Tuning a minibinder against a Micromonospora serine protease

The target is a serine protease from Micromonospora: MSRQRWAVVALAALALGTAAPPAGPATAAPSRDRVATTSADNRVPVTDTTTYPASATVLLTFPGGRCTGFMISARTVATAGHCVHSGGSSGTWRTNLVAYPGYTGTTAPFGACAATQLFAPQGWTGSANAPGGGDPTQNYGAVRLNCGVGTTTGWYNPGYTTRPVTGSCTTTHGYPADRPGQWTSNAVIRAETAGLLYAPHAFSSGQDGSPVFYTPDPDDWCPTPPQLVIPCPCPPPPFTAHTALGILVSGPGGTGPGLTNSVATRFTAQSVTNLMQWR

The starting minibinder is: DEVVSGSNDESHQFNERVSELQKINSNSEGSPERRKRRLKRVKDFLKDLKIDNMDPDDRDGLFPRLRPAIEKLAKNFPDDARELRDLVEEAEK

A model of the two together, with the target as the first chain:
């Protein structure tokens, strides 16, 4: 029970009762998630957000913006670190976070739940970085809800591996602020470090916090031909379906592989341990 | 050769199998062959399910999703729903 690795917990006061249904995508994007022009936009709309895993994909709103998160238990949403804390030792926790699992773009089929606790690793909240927050390999966090909505929505399982994952077929689900509703994309991981993943998932502000997970059904991802050694181009992972490997945190335009790929915080033994404690 | 915390536990596997039944029920699957493979995975999981290995809170959240999914399946696939119901009953012993 070492608190040295623990996130600082903030209790947001819940604004009473008159919270409007989410307006459409009028919310300003966080400054860190600049819209970058990339190759073809590979996102498609999710037409039924009441079915898992879309039901477990969460719109997170707060004053001044939105993010995406995903259920990891009955009560806890995983998201990007910058979606809960601005990063660094002079950073601040967000306030008044509200979660809308499976939000359609106009309705909240699973209702709304308020955040009661926020979590982030000390590597995010204690780092000293230039504008844009803390250590990018620590850019993950979680939100505890005042409800047990995960019993209805289902949840993703966070996982990690020390094996190479470049070449894996991954899926995201998220809430881009520049269009209504939930959107999904499929992309192959193009590059990796110990703490980051790079894949050409198209990205807009608001998708920060989206799960990057193994495509959930081998039959849905792997086209039939050609197969000489393996029936599809994406080998089956060592995980089950809907194992999240990381969290989408920025679009293309950075450095190295991040110039042309979106970037995700890659889960590690440390981050999965923390997420399991916050579940 | 890696540790994957939580991804292979009984609770996660259960959540995935319920989700597969829900996919069949939503008519989002593409073919009878895909439905058959999904049903086989669900049946195989239930045959080996050890509910005592599950966190009670996760168990209490998952069974209320499972039973309605089986009942909805019975509308179009009554033999499969009967087999699944029997497997659930056996797992609960």

All structures and outcomes here are computed predictions about the binding interface, not measurements.

1. Binder Glu16 hydrogen-bonds to target Tyr52 and His242, while binder Arg38 forms salt bridges with target Asp217 and Asp220. Should we worry that E16K+R38E might wreck binding? Yes, binding is predicted to worsen, and the starting design stays. The variant has no reliable placement on the target. Both substitutions reverse a charge, and Glu38 is plausibly repelled by the aspartates that attracted arginine.

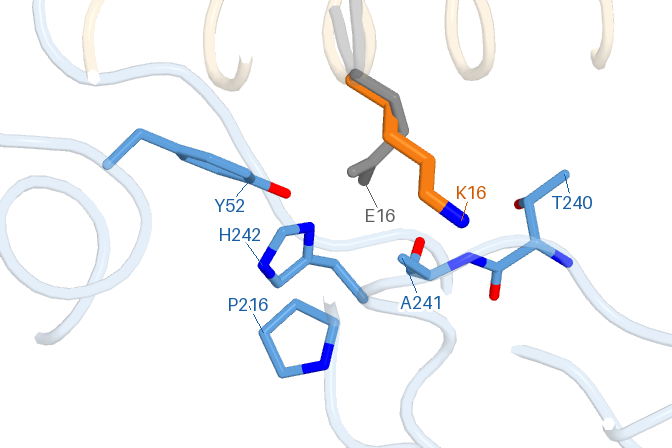
E16K overlaid on the earlier design's pose, with the old side chain gray, the new one orange, and target residues including Tyr52 and His242 blue. Each close-up shows one of several predicted models, with close polar atoms joined by dashes; some don't hold up in repeat predictions, and the text doesn't count them.

2. Binder His12 rests against target Asn157 and hydrogen-bonds to Thr240 and the Ala241 backbone, while binder Arg38 pairs with the target aspartates. Does H12Q+R38K cost us anything? No, predicted binding holds, though without a gain the starting design stays. Gln12 keeps only target Asn157, Lys38 keeps only Asp217, and binder Glu16 loses its hydrogen bond to target Tyr52. The contacts do not explain why these losses are tolerated.

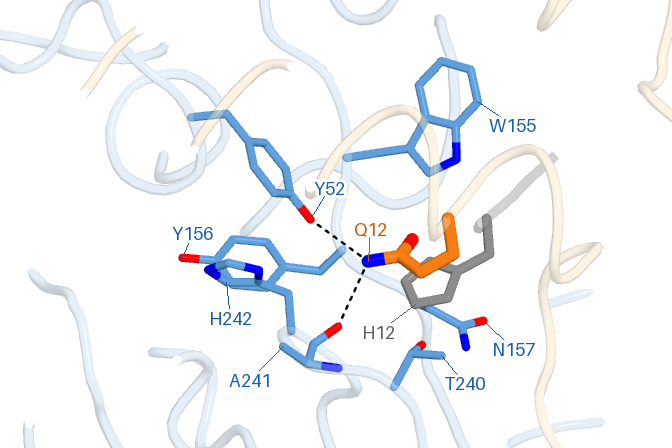
H12Q among target residues including Asn157, Thr240 and Ala241.

3. Binder Glu2 grazes the target loop from Tyr160 to Arg163, and binder Gln22 grazes target Tyr52, a hydrogen-bond partner of binder Glu16. What is the verdict on E2Q+E16I+Q22M? Unfavourable, with weaker predicted binding and an uncertain pose. Isoleucine cannot make glutamate's side-chain hydrogen bonds, a possible cause, although the other substitutions may contribute.

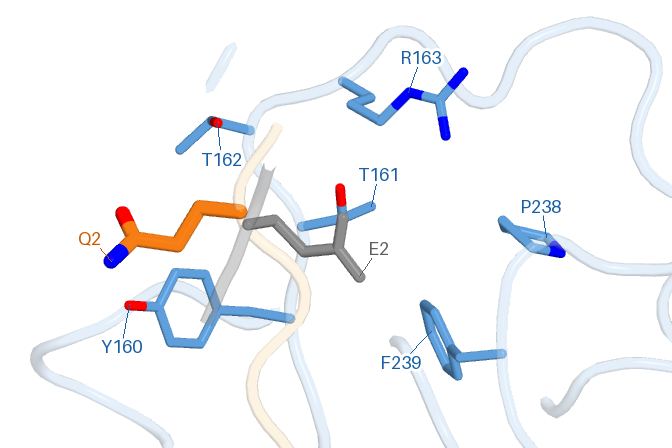
E2Q beside target Tyr160, Thr161, Thr162 and Arg163.

4. Binder Lys23 forms a salt bridge with target Asp220, and binder Leu62 brushes target Trp155. Would K23Q+L62M bind less well than the best design so far? No, about as well in the prediction, so the starting design remains. Gln23 merely skims target His242, and Met62 has no lasting contact. Binder His12 gains a hydrogen bond to target Asn157 while binder Glu16 loses its bond to target Tyr52, so gains and losses may offset each other.

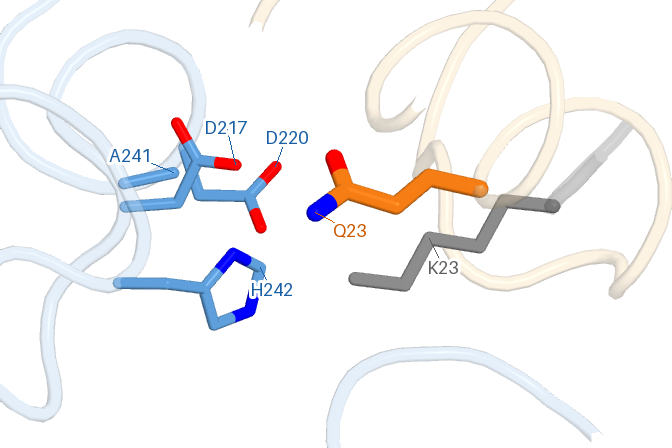
K23Q with target Asp217, Asp220, Ala241 and His242.

5. Binder Arg65 lies against target Thr152, while binder Glu2 hardly reaches the target loop around Thr161. Does E2I+R65W show enhanced affinity? No, predicted affinity is diminished, and no dependable complex emerges. A rigid, bulky tryptophan may fit poorly where flexible arginine lay, but its effect cannot be separated from that of Ile2.

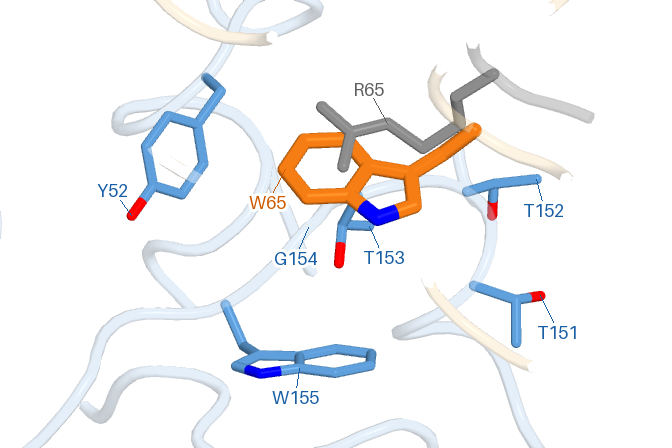
R65W beside target Tyr52 and the stretch from Thr151 to Trp155.

6. Binder Ser5 lightly touches target Asn157, Pro158 and Gly159, and binder Asp58 leans on target Trp155. Is there reason to fear S5L+D58Y? No, it seems to leave modelled binding alone, and neither substitution is kept. Leu5 reaches target Phe239, while Tyr58 sits against target Thr151 and Trp155. Extra packing does not necessarily make a better design.

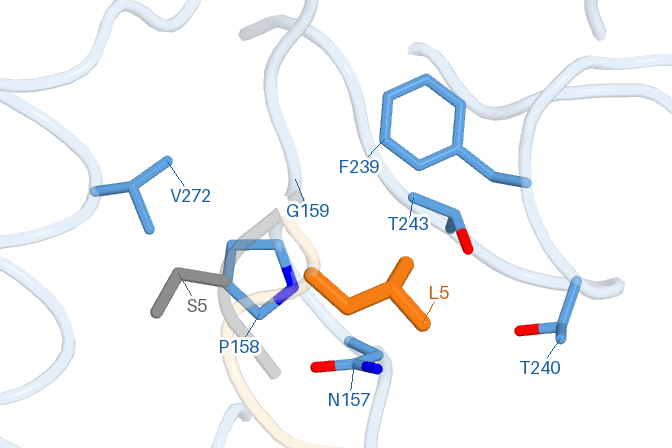
S5L with target residues including Asn157, Pro158 and Phe239.

7. Binder Val4 packs against target Tyr160, Glu16 bonds to target Tyr52 and His242, and Arg41 pairs with target Asp217. Does V4S+E16K+R41K cost us binding? Yes, a loss is predicted, and the pose is unresolved. E16K also appears in trial 1, which casts suspicion on lysine here, though serine also offers the target tyrosine less nonpolar surface than valine does.

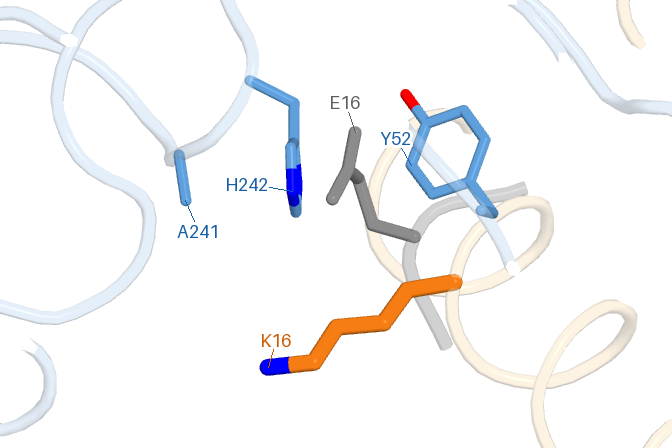
E16K with target Tyr52, Ala241 and His242.

8. In the binder's first helix, Asp9 has no regular partner and Ser19 sits against target Tyr52. What is the verdict on D9R+S19G? Favourable: predicted binding improves, making this the best design so far. Neither new residue holds a contact, but binder Gln22 now meets target Thr51 and hydrogen-bonds to the Tyr52 backbone, and binder Arg41 gains a salt bridge to target Asp219. Removing the serine side chain may let the helix settle closer, though the charge change could also help.

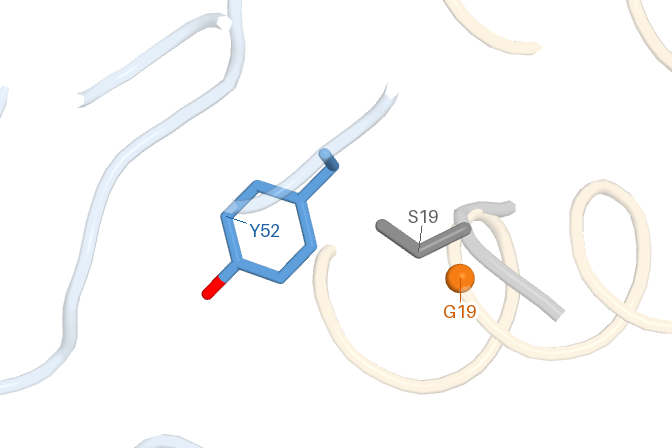
S19G beside target Tyr52.

9. Binder Arg37 forms a salt bridge with target Asp219, as binder Asp55 does with target Arg279. Would R37L+D55E bind less well than the trial 8 design? Yes, it is expected to, and its placement is uncertain. D55E preserves a charge whereas R37L removes one, so losing the pairing with Asp219 is the likelier explanation.

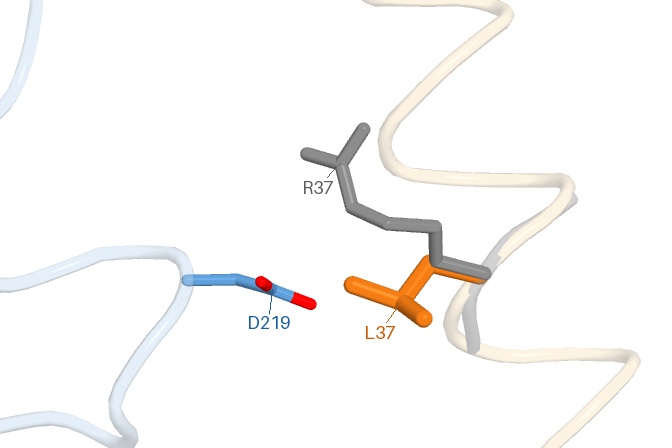
R37L overlaid on the earlier design's pose, beside target Asp219.

10. Binder Gly6 shares a backbone hydrogen bond with target Pro158, Arg34 engages target Asp219 and Asp220, and Gly61 just reaches target Thr151. Does G6M+R34H+G61I enhance affinity? No, computed affinity falls, with no trustworthy pose to inspect. Large side chains may crowd the places where glycine fitted, and the shorter, mostly neutral histidine is probably a poor partner for the aspartates.

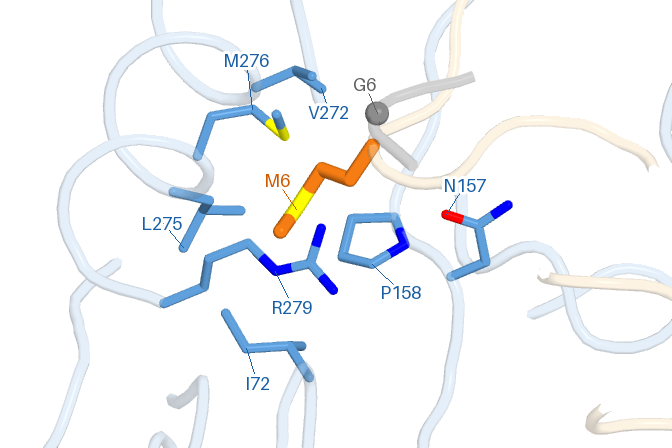
G6M among target residues including Asn157, Pro158, Val272 and Met276.

11. Binder Ser5 now hydrogen-bonds to target Asn157, while binder Asn15 only skirts target Tyr52, Gly154 and Trp155. Should we worry about S5L+N15H? No, predicted binding improves greatly, and both substitutions are carried forward. His15 packs against those same target residues and hydrogen-bonds to the backbone and side chain of Trp155, whereas Leu5 makes only glancing contact. Binder Ser7 also gains a hydrogen bond to target Arg279. Histidine's flat, polar ring seems the likelier source of the gain, although it is not tested alone.

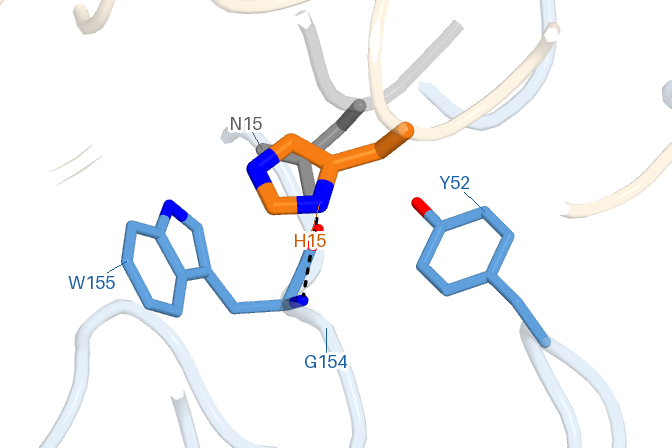
N15H with target Tyr52, Gly154 and Trp155.

12. Binder Asp55 now scarcely meets target Arg279, and binder Arg65 lies loosely near target Tyr52 and Thr151 through Gly154. Does D55W+R65T cost anything against the trial 11 design? Yes, predicted binding drops sharply, and the binder cannot be placed reliably. Such faint contacts do not explain so large a loss; the substitutions might disturb the binder's own loops.

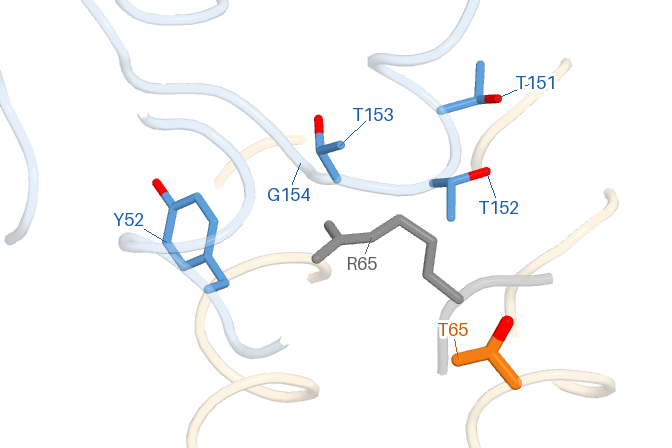
R65T near target Tyr52 and Thr151 through Gly154.

13. Binder Glu16 rests on target His242, while binder Leu5 and Arg65 brush the target near Pro158 and Thr152, respectively. What is the verdict on L5K+E16R+R65L? Strongly unfavourable, with much weaker predicted binding and no settled pose. Once more, a positive charge at binder position 16 accompanies a loss, but so does replacing Arg65, leaving the cause ambiguous.

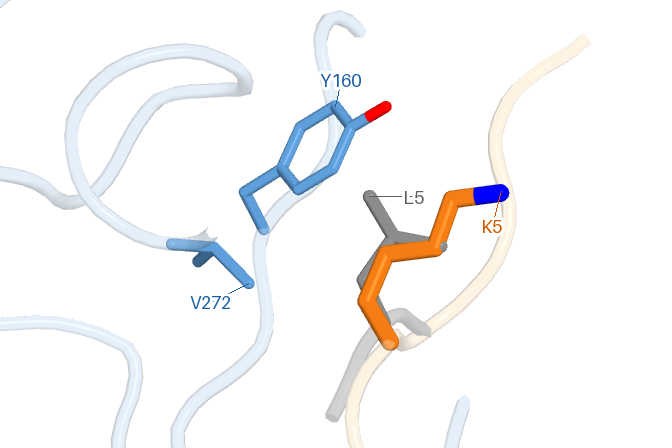
L5K with target Tyr160 and Val272.

14. Binder Leu5 skims target Asn157 through Gly159, Glu16 touches target His242, and Leu62 has no persistent target contact. Would L5Y+E16N+L62I bind less well? No, it is predicted to bind better and becomes the best design so far. Tyr5 packs against target Phe239 and Thr243 and hydrogen-bonds to the Pro238 and Thr240 backbones. Asn16 hydrogen-bonds to target His242 and the Ala241 backbone, while Ile62 stays uninvolved. Binder His12 also gains bonds to target Tyr52 and the Trp155 backbone. Neutral hydrogen-bonding side chains appear to suit this exposed target backbone.

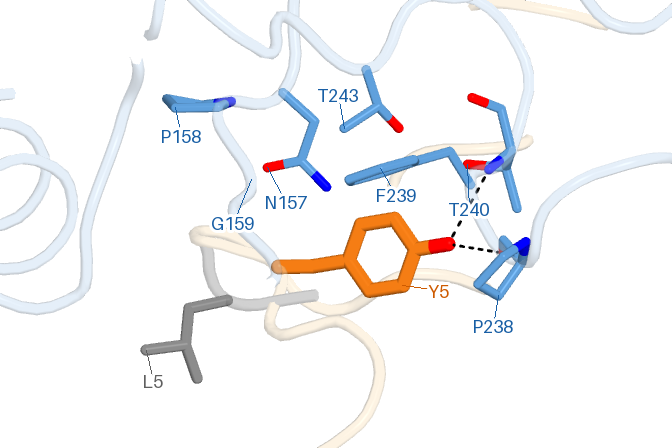
L5Y among target residues including Pro238, Phe239, Thr240 and Thr243.

15. Binder Val4 lies against target Tyr160, backbone bonded to backbone, and binder Ser7 hydrogen-bonds to target Asn157 and Arg279. Does V4K+S7T show enhanced affinity? Yes, predicted affinity rises, and both substitutions are kept. Lys4 preserves valine's contacts. Thr7 adds a side-chain hydrogen bond to Asn157 and packs against Arg279 instead of bonding to it. A closer fit around Asn157, which binder Tyr5 now touches too, may outweigh the bonds to target backbone that binder His15 and Arg34 lose.

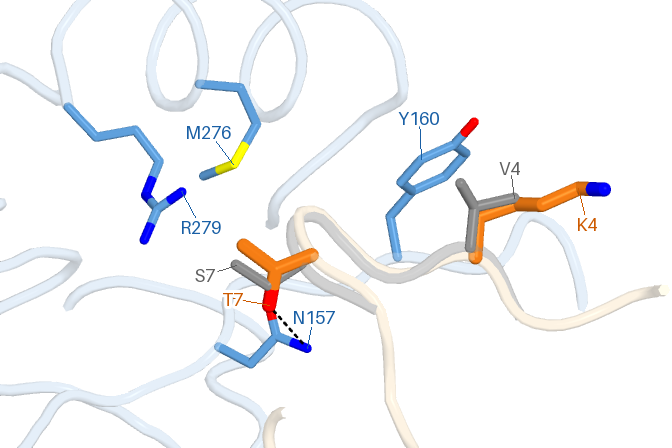
V4K+S7T with target Asn157, Tyr160, Met276 and Arg279.

16. Binder Tyr5 sits against target Asn157, Phe239 and Thr243; binder His12 bonds to target Tyr52 and the Trp155 and Asn157 backbones; and binder His15 covers target Tyr52, Gly154 and Trp155. Should we fear that Y5L+H12Q+H15N might wreck binding? Yes, it is predicted to be far worse than the trial 15 design. Leu5 loses target Phe239 and the bond to Thr240, Gln12 touches only target Asn157 and Ala241, and Asn15 no longer packs against target Gly154 or Trp155. Together, the rings probably fill space that their replacements cannot.

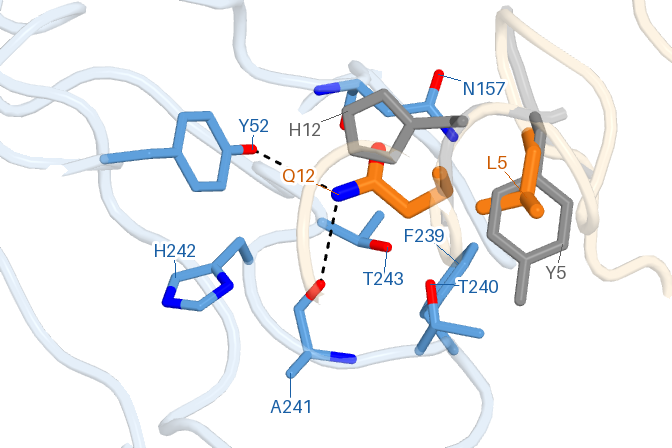
Y5L+H12Q among target residues including Tyr52, Asn157, Phe239 and Ala241.

17. Binder Glu2 bonds through its backbone to target Thr161 and forms a salt bridge with target Arg163, while binder His12 nestles among target Tyr52, Trp155, Tyr156, Asn157 and His242. Does E2D+H12Q cost us anything? Yes, predicted binding weakens. The shorter Asp2 loses the salt bridge, and Gln12 loses Tyr156 and the Trp155 backbone bond. Either could matter. H12Q may have been tolerated in trial 2 because His12 had not yet made those contacts.

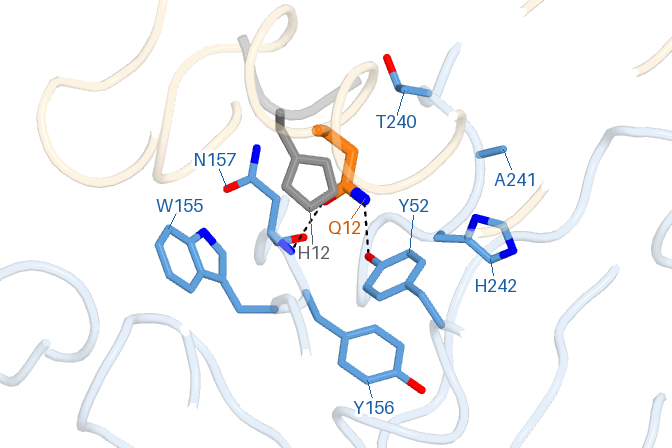
H12Q with target residues including Tyr52, Trp155, Tyr156 and Asn157.

The best design overall comes from trial 15 and carries V4K+S5Y+S7T+D9R+N15H+E16N+S19G+L62I. It is predicted to bind far better than the start, with a confidently modelled interface.

Its sequence is: DEVKYGTNRESHQFHNRVGELQKINSNSEGSPERRKRRLKRVKDFLKDLKIDNMDPDDRDGIFPRLRPAIEKLAKNFPDDARELRDLVEEAEK

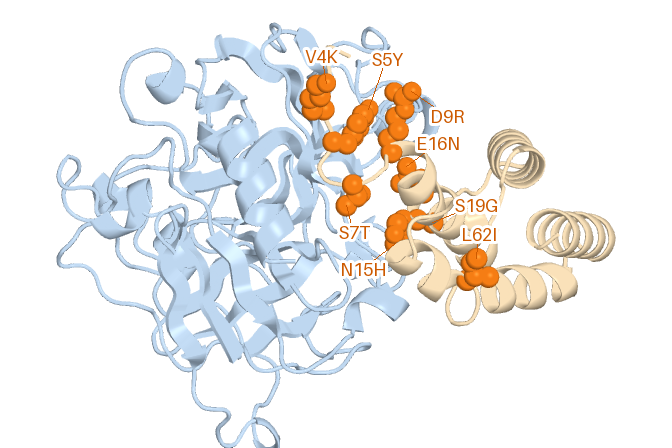
The whole final complex, with the target pale blue, the binder pale orange, and side chains that differ from the start as orange spheres.

The predictions favor a binder that combines packing with hydrogen bonds around target Tyr52, Gly154 through Asn157, and Phe239 through Thr243. On the binder, that means polar rings at Tyr5, His12 and His15, a small hydrogen-bonding side chain at Thr7, and a neutral amide at Asn16. Glycine at position 19 may leave room for target Tyr52. Binder positions 4 and 6 bond through their backbones to target Tyr160 and Pro158, with valine or lysine fitting at 4 and glycine retained at 6.

Around this centre, the predictions favor complementary charges. Binder Lys23, Arg34, Arg37, Arg38 and Arg41 face the target's acidic patch of Asp217, Asp219 and Asp220, while binder Glu2 and Asp57 pair with target Arg163 and Arg279. Lys23 appears dispensable, and lysine is tolerated at 38.

The predictions argue against lysine, arginine or isoleucine at binder position 16, removing the positive charge at 34, 37 or 38, adding bulk at 6, stripping away the central rings, and replacing Arg65. Each of these changes comes bundled with others, so the warning about any single position remains an inference.